The target is a DUF4280 domain-containing protein from Streptomycetaceae, possibly just one domain of it.

Target sequence: MGRLVVHGAAVTCSFGQGGPVPLTVLREDATAQGGPIATVADAVPLVNIPSFGVCVSPENPAVNATLESLGVLTPQPCVPVVSGPWEPGSPTVLVAGVPALTDASMCGCVWEGEITIVTAGQVATEVAG

Starting nanobody, numbered sequentially like the target: QVQLVESGGGLVQAGGSLRLSCAASGSIFSDLIMGWYRQAPGKQRDFLAVIFILGFTYYADSVKGRFTISRDNAKNTAYLQMNSLKVEDTAVYYCAAFDFNDPDTLYWGQGTQVTVSS

The predicted pose of the binder on its target:
Amino acid sequence: MGRLVVHGAAVTCSFGQGGPVPLTVLREDATAQGGPIATVADAVPLVNIPSFGVCVSPENPAVNATLESLGVLTPQPCVPVVSGPWEPGSPTVLVAGVPALTDASMCGCVWEGEITIVTAGQVATEVAG
Amino acid sequence: QVQLVESGGGLVQAGGSLRLSCAASGSIFSDLIMGWYRQAPGKQRDFLAVIFILGFTYYADSVKGRFTISRDNAKNTAYLQMNSLKVEDTAVYYCAAFDFNDPDTLYWGQGTQVTVSS
């Protein structure tokens, strides 16, 4: 059970330091209150999911290398390369055959960051599982 | 303001190879994280590869082992070496630059067409 997510929804990363950032949805095949409906495929780095600013994950090789070079783990630029699509998608709402995103959906970056949805960008539409 | 110009696209037979180049200007190239994306007709632009300032690379699973991103800071140029090309690699390929000192700004080139024939 969760709300449909639309363009402009706020997302965050567990290793990011810049606070929530807006999700971008480029397809306009279906809309809800507040804009185009996001799907589980809207996980393209820097196209759908913007940079979370900096990354502090020790699993990020650029961050890890700063321990050797600087003596202390130092934040490095975030490029949110994801390890898979958003999961779960809506079991009932599809956009062009792709499950819609709900505010319960999550995805991970390849350096163990957990990317989650803070606000869905709309409040009118909830979907049952 | 960063300007990016891709080159090296064209027609190639399946199983063949192609090298794309992306010349950058208007910023300090060594401060740019460089990436390659592609867009097939009717599809969203998709991530392929990124090379970080310190030279670490990461690849999408669909191209890992076949594509290699590299950079030449002396020439202000990033490259994408594409081997073992398949018909499904047919797309417009885009270079992207992410400025380390201005992380809110993503720059794109105009794209170069790659067509893989069977």

All structures and binding effects described here were predicted by a model, not measured in a laboratory.

## Design 1: I33D + F98W

The nanobody's I33, in CDR1, rested against the target's P77 and V79, while F98, in CDR3, touched L46 and V79. Swapping both was predicted to weaken binding severely, and the starting nanobody remained the running best.

No reliable complex emerged. Aspartate probably paid a price for burying its charge against nonpolar residues, though tryptophan may also have been too bulky.

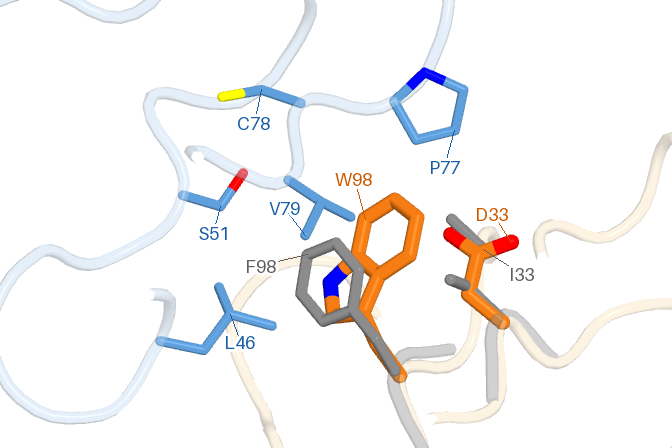
I33D + F98W overlaid on the earlier pose near target L46, P77 and V79, with old side chains gray, new ones orange and target residues blue. These views use one predicted model apiece and draw its polar contacts as dashes; the text goes by what most predictions agree on, which may be fewer bonds.

## Design 2: F52Y + L106I

In CDR2, F52 lay against the target's V79 and W111, and in CDR3, L106 met its L46. Predicted affinity decreased sharply, so both swaps were dropped.

The model could not place this binder with confidence. Small as the changes were, an added hydroxyl or a shifted branch can disrupt a snug hydrophobic fit.

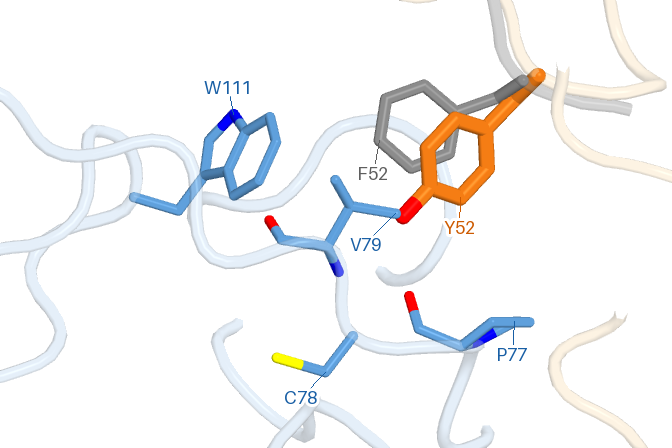
F52Y overlaid on the earlier pose beside target V79 and W111.

## Design 3: F56K + P103L

F56, in CDR2, covered P61, A62 and A65 on a target helix. CDR3's P103 only grazed the target's S51 and G53. The design was predicted to bind much worse and was discarded.

Its binding orientation was uncertain. Charged lysine seemed a poor partner for the nonpolar helix face, and losing proline may have loosened CDR3.

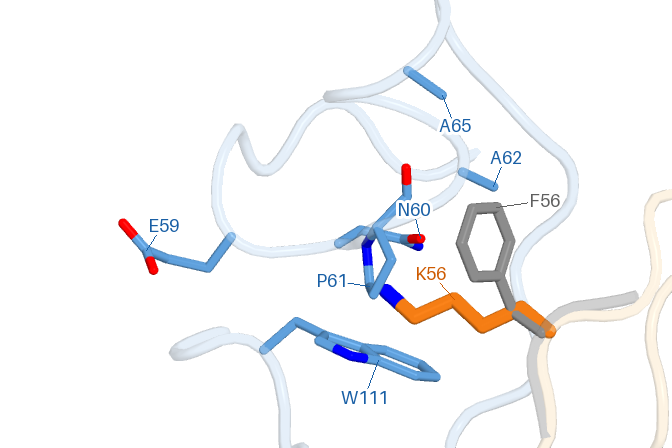
F56K overlaid on the earlier pose near target P61, A62 and A65.

## Design 4: Y58D + F98L

CDR2's Y58 leaned on the target's V81 and V110, and F98 bridged its L46 and V79. The pair of swaps was predicted to be strongly deleterious, and neither was kept.

Again there was no dependable pose. Replacing a broad ring with a short, charged side chain beside two valines was the more drastic change, but this design alone could not assign blame.

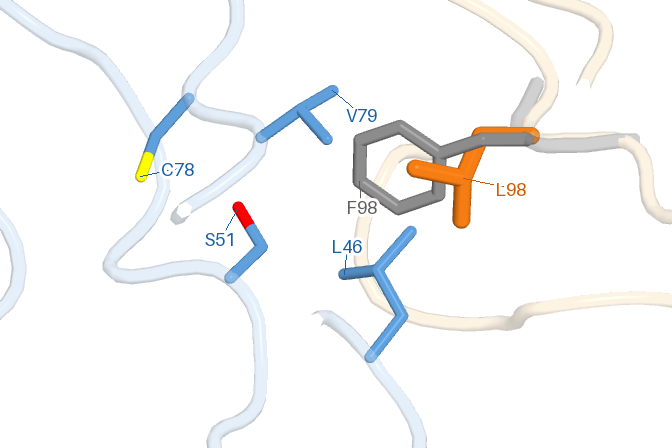
F98L overlaid on the earlier pose near target L46 and V79.

## Design 5: I28T + D104N

Neither I28 in CDR1 nor D104 in CDR3 made consistent contact with the target. Predicted affinity was essentially unchanged, as was the running best.

Threonine and asparagine also failed to engage the target, which probably explained why the swaps mattered so little.

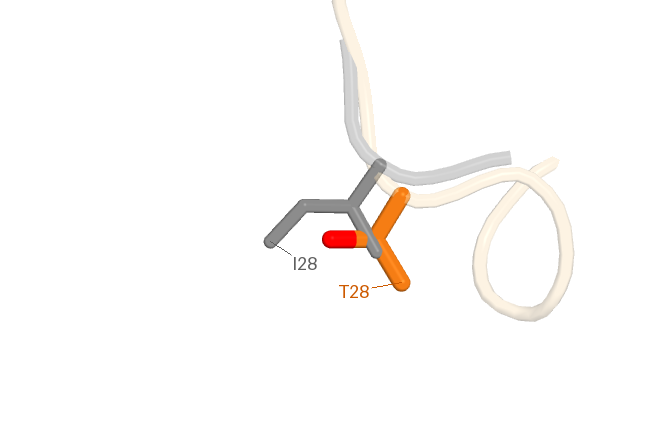
I28T, with no target residue close enough to be shown.

## Design 6: F52W + F100Y

These swaps enlarged two binder rings: F52, against the target's V79 and W111, and CDR3's F100, against its P77. They were predicted to weaken binding greatly and were set aside.

W52 kept both partners and added A62, while Y100 held P77 and hydrogen-bonded to the target's Q76. However, the nanobody shifted position, suggesting that the extra bulk fitted only at a cost to the overall interface.

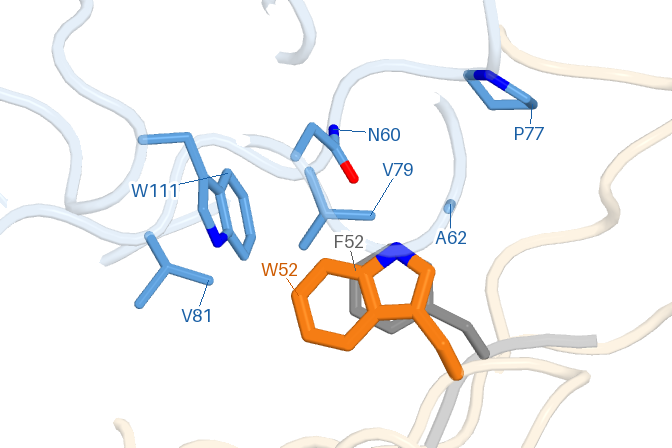
F52W among target A62, V79 and W111.

## Design 7: I33M + Y58F

I33 spanned the target's P77 and V79, and Y58 sat on its V81 and V110. This design was predicted to bind far worse, leaving the start in place.

F58 preserved both valine contacts, whereas M33 kept V79 but lost P77. Flexible methionine may have filled the space less well than compact, branched isoleucine.

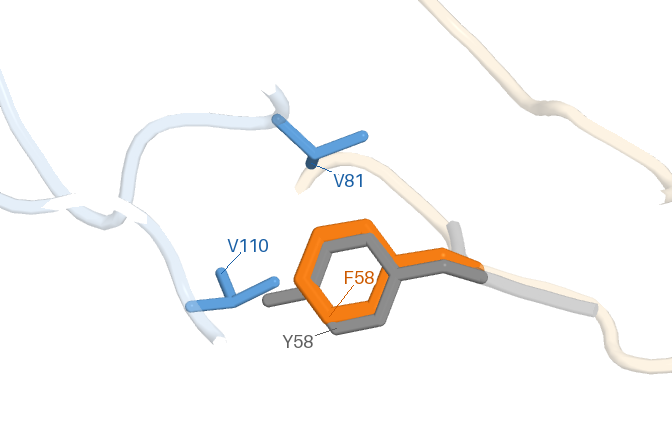
Y58F beside target V81 and V110.

## Design 8: F52M + L106V

The binder's F52 contacted target V79 and W111, and L106 contacted L46. Predicted affinity fell steeply with the two swaps, which were not carried forward.

V106 still reached L46, but M52 merely brushed V79 and no longer packed against W111. That pointed to the missing phenyl ring as the likelier problem.

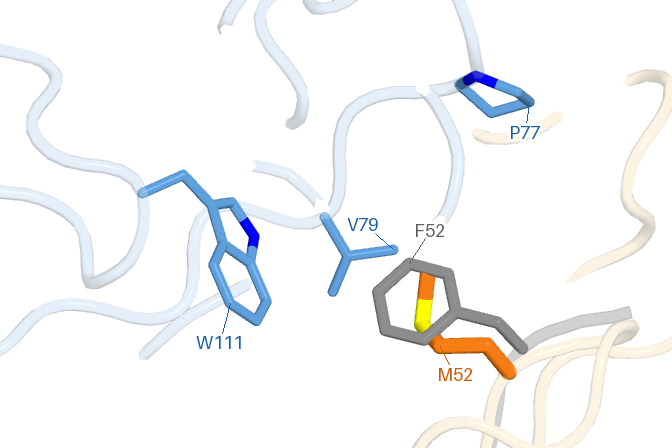
F52M near target V79 and W111.

## Design 9: I53L + F98L

CDR2's I53 had no lasting target contact, while F98 pressed against the target's L46 and V79. Together the swaps were predicted to be neutral, and the running best stood.

L53 stayed out of contact, and L98 only skimmed L46, C78 and V79. Lighter packing at 98 thus appeared tolerable, which made Y58D the main suspect in design 4.

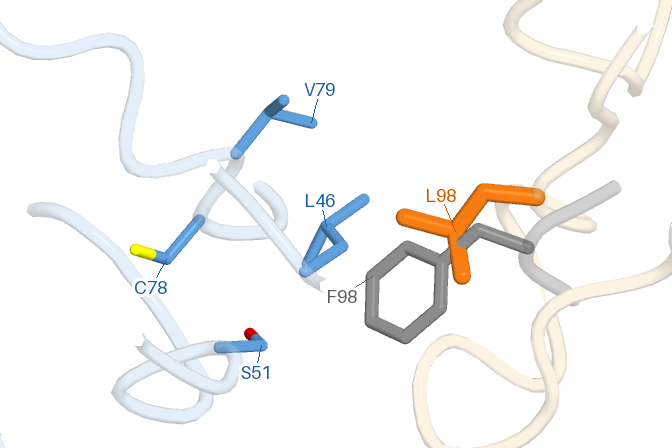
F98L near target L46, C78 and V79.

## Design 10: Y58F + F98L

This design revisited Y58, on the target's V81 and V110, and F98, on its L46 and V79. It was predicted to bind about as well as the start and did not replace it.

F58 retained both valines, and L98 again made only glancing contacts. The tyrosine hydroxyl looked dispensable, further implicating I33M in design 7.

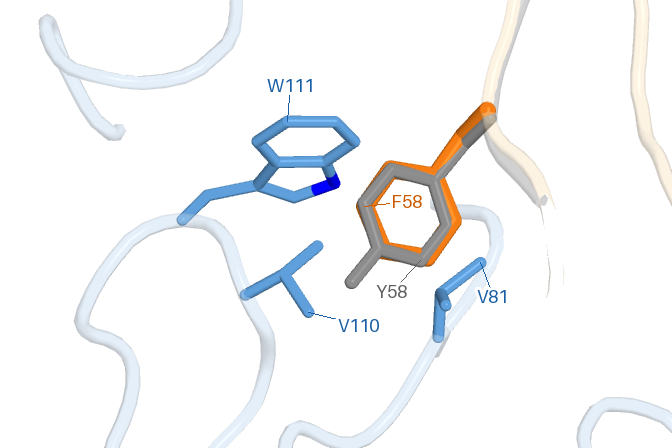
Y58F alongside target V81, V110 and W111.

## Design 11: I53L + F56P

I53 had no steady partner, and F56 lay across the target helix at P61, A62 and A65. The swaps were predicted to strengthen binding, and this design became the running best.

P56 kept P61 and A65, while L53 remained uninvolved. Elsewhere, binder F52 picked up A62, binder L54 gained A65, and framework Q44 hydrogen-bonded to the backbone of target A41. Because I53L had been part of a neutral design, proline was the likelier contributor. Its small, rigid ring may have let CDR2 settle closer to the helix.

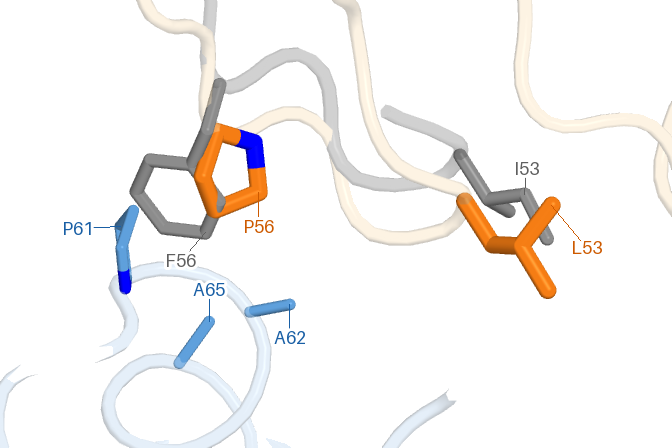
I53L + F56P near target P61, A62 and A65.

## Design 12: I33N + L54F

In the new running best, I33 touched the target's P77 and V79, and CDR2's L54 touched A65 and T66. Changing them was predicted to be highly deleterious, so both were left as they had been.

N33 scarcely reached P77, and F54 moved along the helix to T66 and S69. Binder F52 also lost W111, and F100 lost the target's G53 and V54. A polar residue at 33, a bulkier one at 54, or both may have unsettled the neighboring packing.

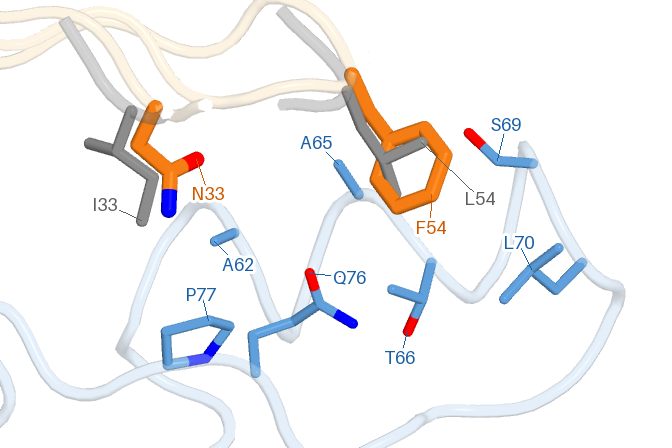
I33N + L54F near target A65, T66, S69 and P77.

## Design 13: F52N + L106I

By now the binder's F52 nestled among target A62, V79 and W111, with L106 still on L46. A large decrease in predicted affinity followed, and the swaps were dropped.

I106 maintained its contact, but N52 traded all three partners for P61. The pose moved, I33 came off P77 and V79, and Q44 lost its bond to A41. Small, polar asparagine probably could not replace the ring as a hydrophobic anchor.

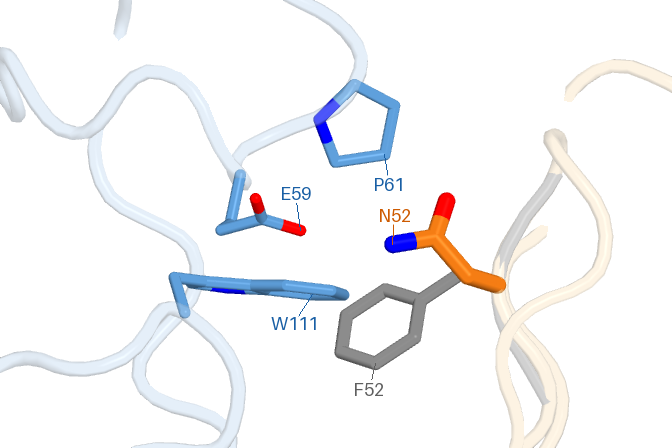
F52N near target P61 and W111, with the old binder overlaid on the new pose.

## Design 14: V50Y + P56Y

CDR2's V50 lightly touched the target's V79, and P56 sat on its P61 and A65. The double tyrosine design was predicted to bind much worse and was not kept.

Y50 reached P45, L46, V79 and V81, and binder F98 gained packing against V79, but Y56 held only P61. Meanwhile I33 lost P77, framework F47 lost V81, and Q44 lost its bond to A41. The added bulk may have wedged established contacts apart.

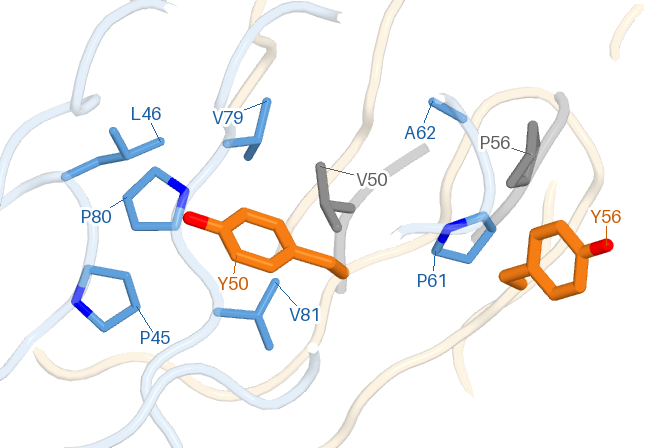
V50Y + P56Y near target P45, L46, P61, V79 and V81.

## Design 15: I33L + L54Y

I33 rested on the target's P77 and V79, and L54 on its A65 and T66. These swaps were predicted to weaken binding, so design 11 remained the running best.

L33 kept only V79, and Y54 gave up the helix for a faint contact with Q76. Binder P56, F98 and F100 lost A65, L46 and G53, respectively. Shape seemed to matter as well as hydrophobicity, since even leucine did not reproduce isoleucine's contacts.

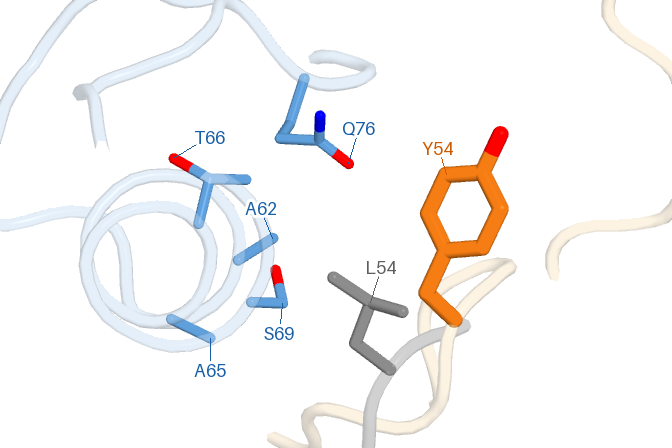
L54Y near target A65, T66 and Q76.

## Design 16: F100K + D104F

Within CDR3, F100 contacted the target's G53, V54 and P77, while D104 had no regular partner. Predicted affinity increased, making this the running best.

K100 only brushed P77, but F104 now packed against the target's own F52 and G53. Binder F98 gained P77 and V79 while losing S51, P103 settled onto G53, and I33 let go of V79. In effect, CDR3's ring had moved to a new site. Since asparagine at 104 had found no partner, a large nonpolar side chain plausibly made the difference, though neither swap was tested alone.

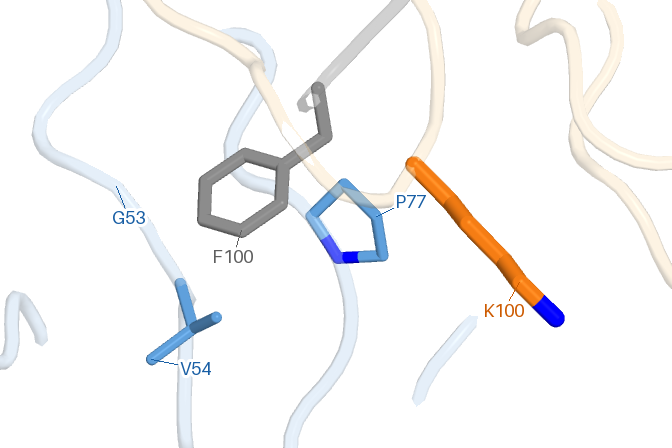
F100K near target G53, V54 and P77.

## Design 17: P56V + F98H

P56 touched the target's P61 and A65, and F98 now spanned its L46, P77 and V79. The combination was predicted to be deleterious and was not adopted.

V56 exchanged A65 for A62, and H98 only grazed L46, P77, C78 and V79, although the backbone of binder P103 gained a hydrogen bond to S51. Leucine's light contacts at 98 had been tolerated earlier, so histidine's polarity or the loss of proline's rigidity seemed a better explanation.

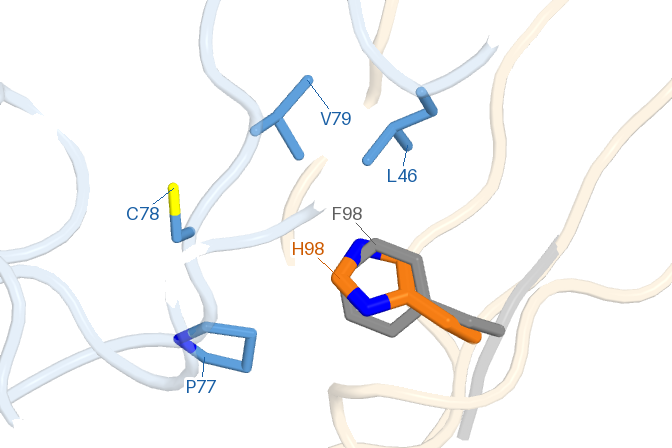
F98H near target L46, P77, C78 and V79.

## Design 18: L54K + P103N

L54 lay against the target's A65 and T66, and P103 against its G53. This design was predicted to bind far worse and was discarded.

The model found no convincing arrangement for the complex. Lysine may have put a charge where leucine had packed, while asparagine may have made CDR3 too flexible.

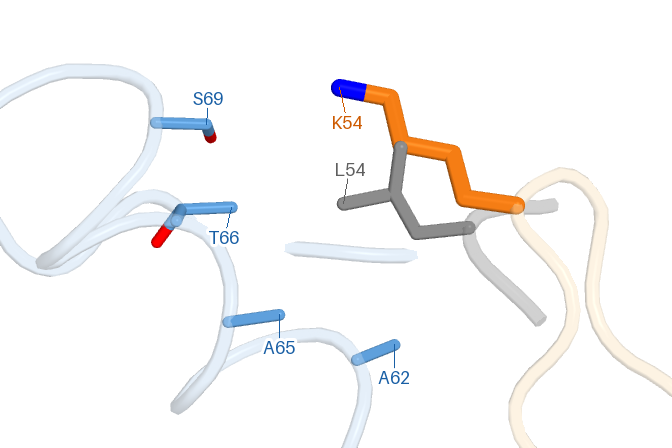
L54K overlaid on the earlier pose near target A65 and T66.

## What the predictions favor

The overall best was design 16, carrying I53L + F56P + F100K + D104F. It had a confidently modelled interface and was predicted to bind far better than the start.

Final nanobody: QVQLVESGGGLVQAGGSLRLSCAASGSIFSDLIMGWYRQAPGKQRDFLAVIFLLGPTYYADSVKGRFTISRDNAKNTAYLQMNSLKVEDTAVYYCAAFDKNDPFTLYWGQGTQVTVSS

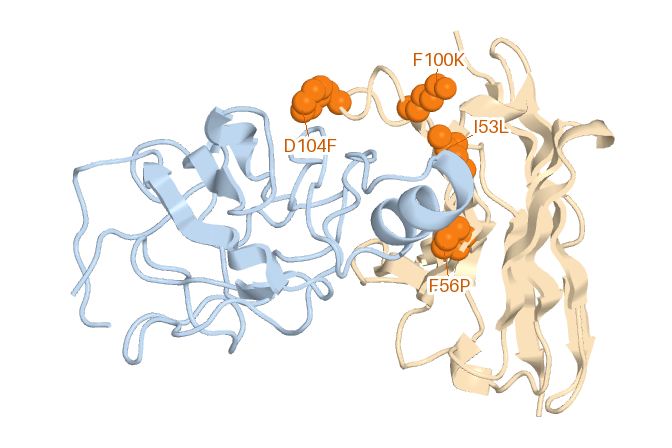
The final complex, with the target pale blue, the binder pale orange and side chains that differ from the start shown as orange spheres.

The predictions favored closely fitted, mostly nonpolar side chains. At the center, that meant binder F52 against target A62, V79 and W111, and I33 against P77. Every design replacing either was predicted to bind worse, though each carried a second swap. Position 58 suited a ring over V81 and V110, with or without a hydroxyl. Position 98 suited phenylalanine near L46, P77 and V79, and tolerated leucine in the starting background.

Along the target helix, the favored pair was leucine at 54 and proline at 56. In CDR3, it was P103 and F104 against the target's G53 and F52 region, with lysine acceptable at 100 alongside F104 and L106 resting on L46.

The unaltered framework supplied the rest. Y37, F47 and W108 covered the target's V44, P45, V47 and V81, with hydrogen bonds from Y37 to the P45 backbone and from Q44 to N48.

The predictions argued against charged or polar residues at 33, 52, 54, 56 and 58, apart from the original tyrosine at 58, and against bulkier rings at 50, 52 and 54. New contacts did not help when they came with a disturbed fit elsewhere.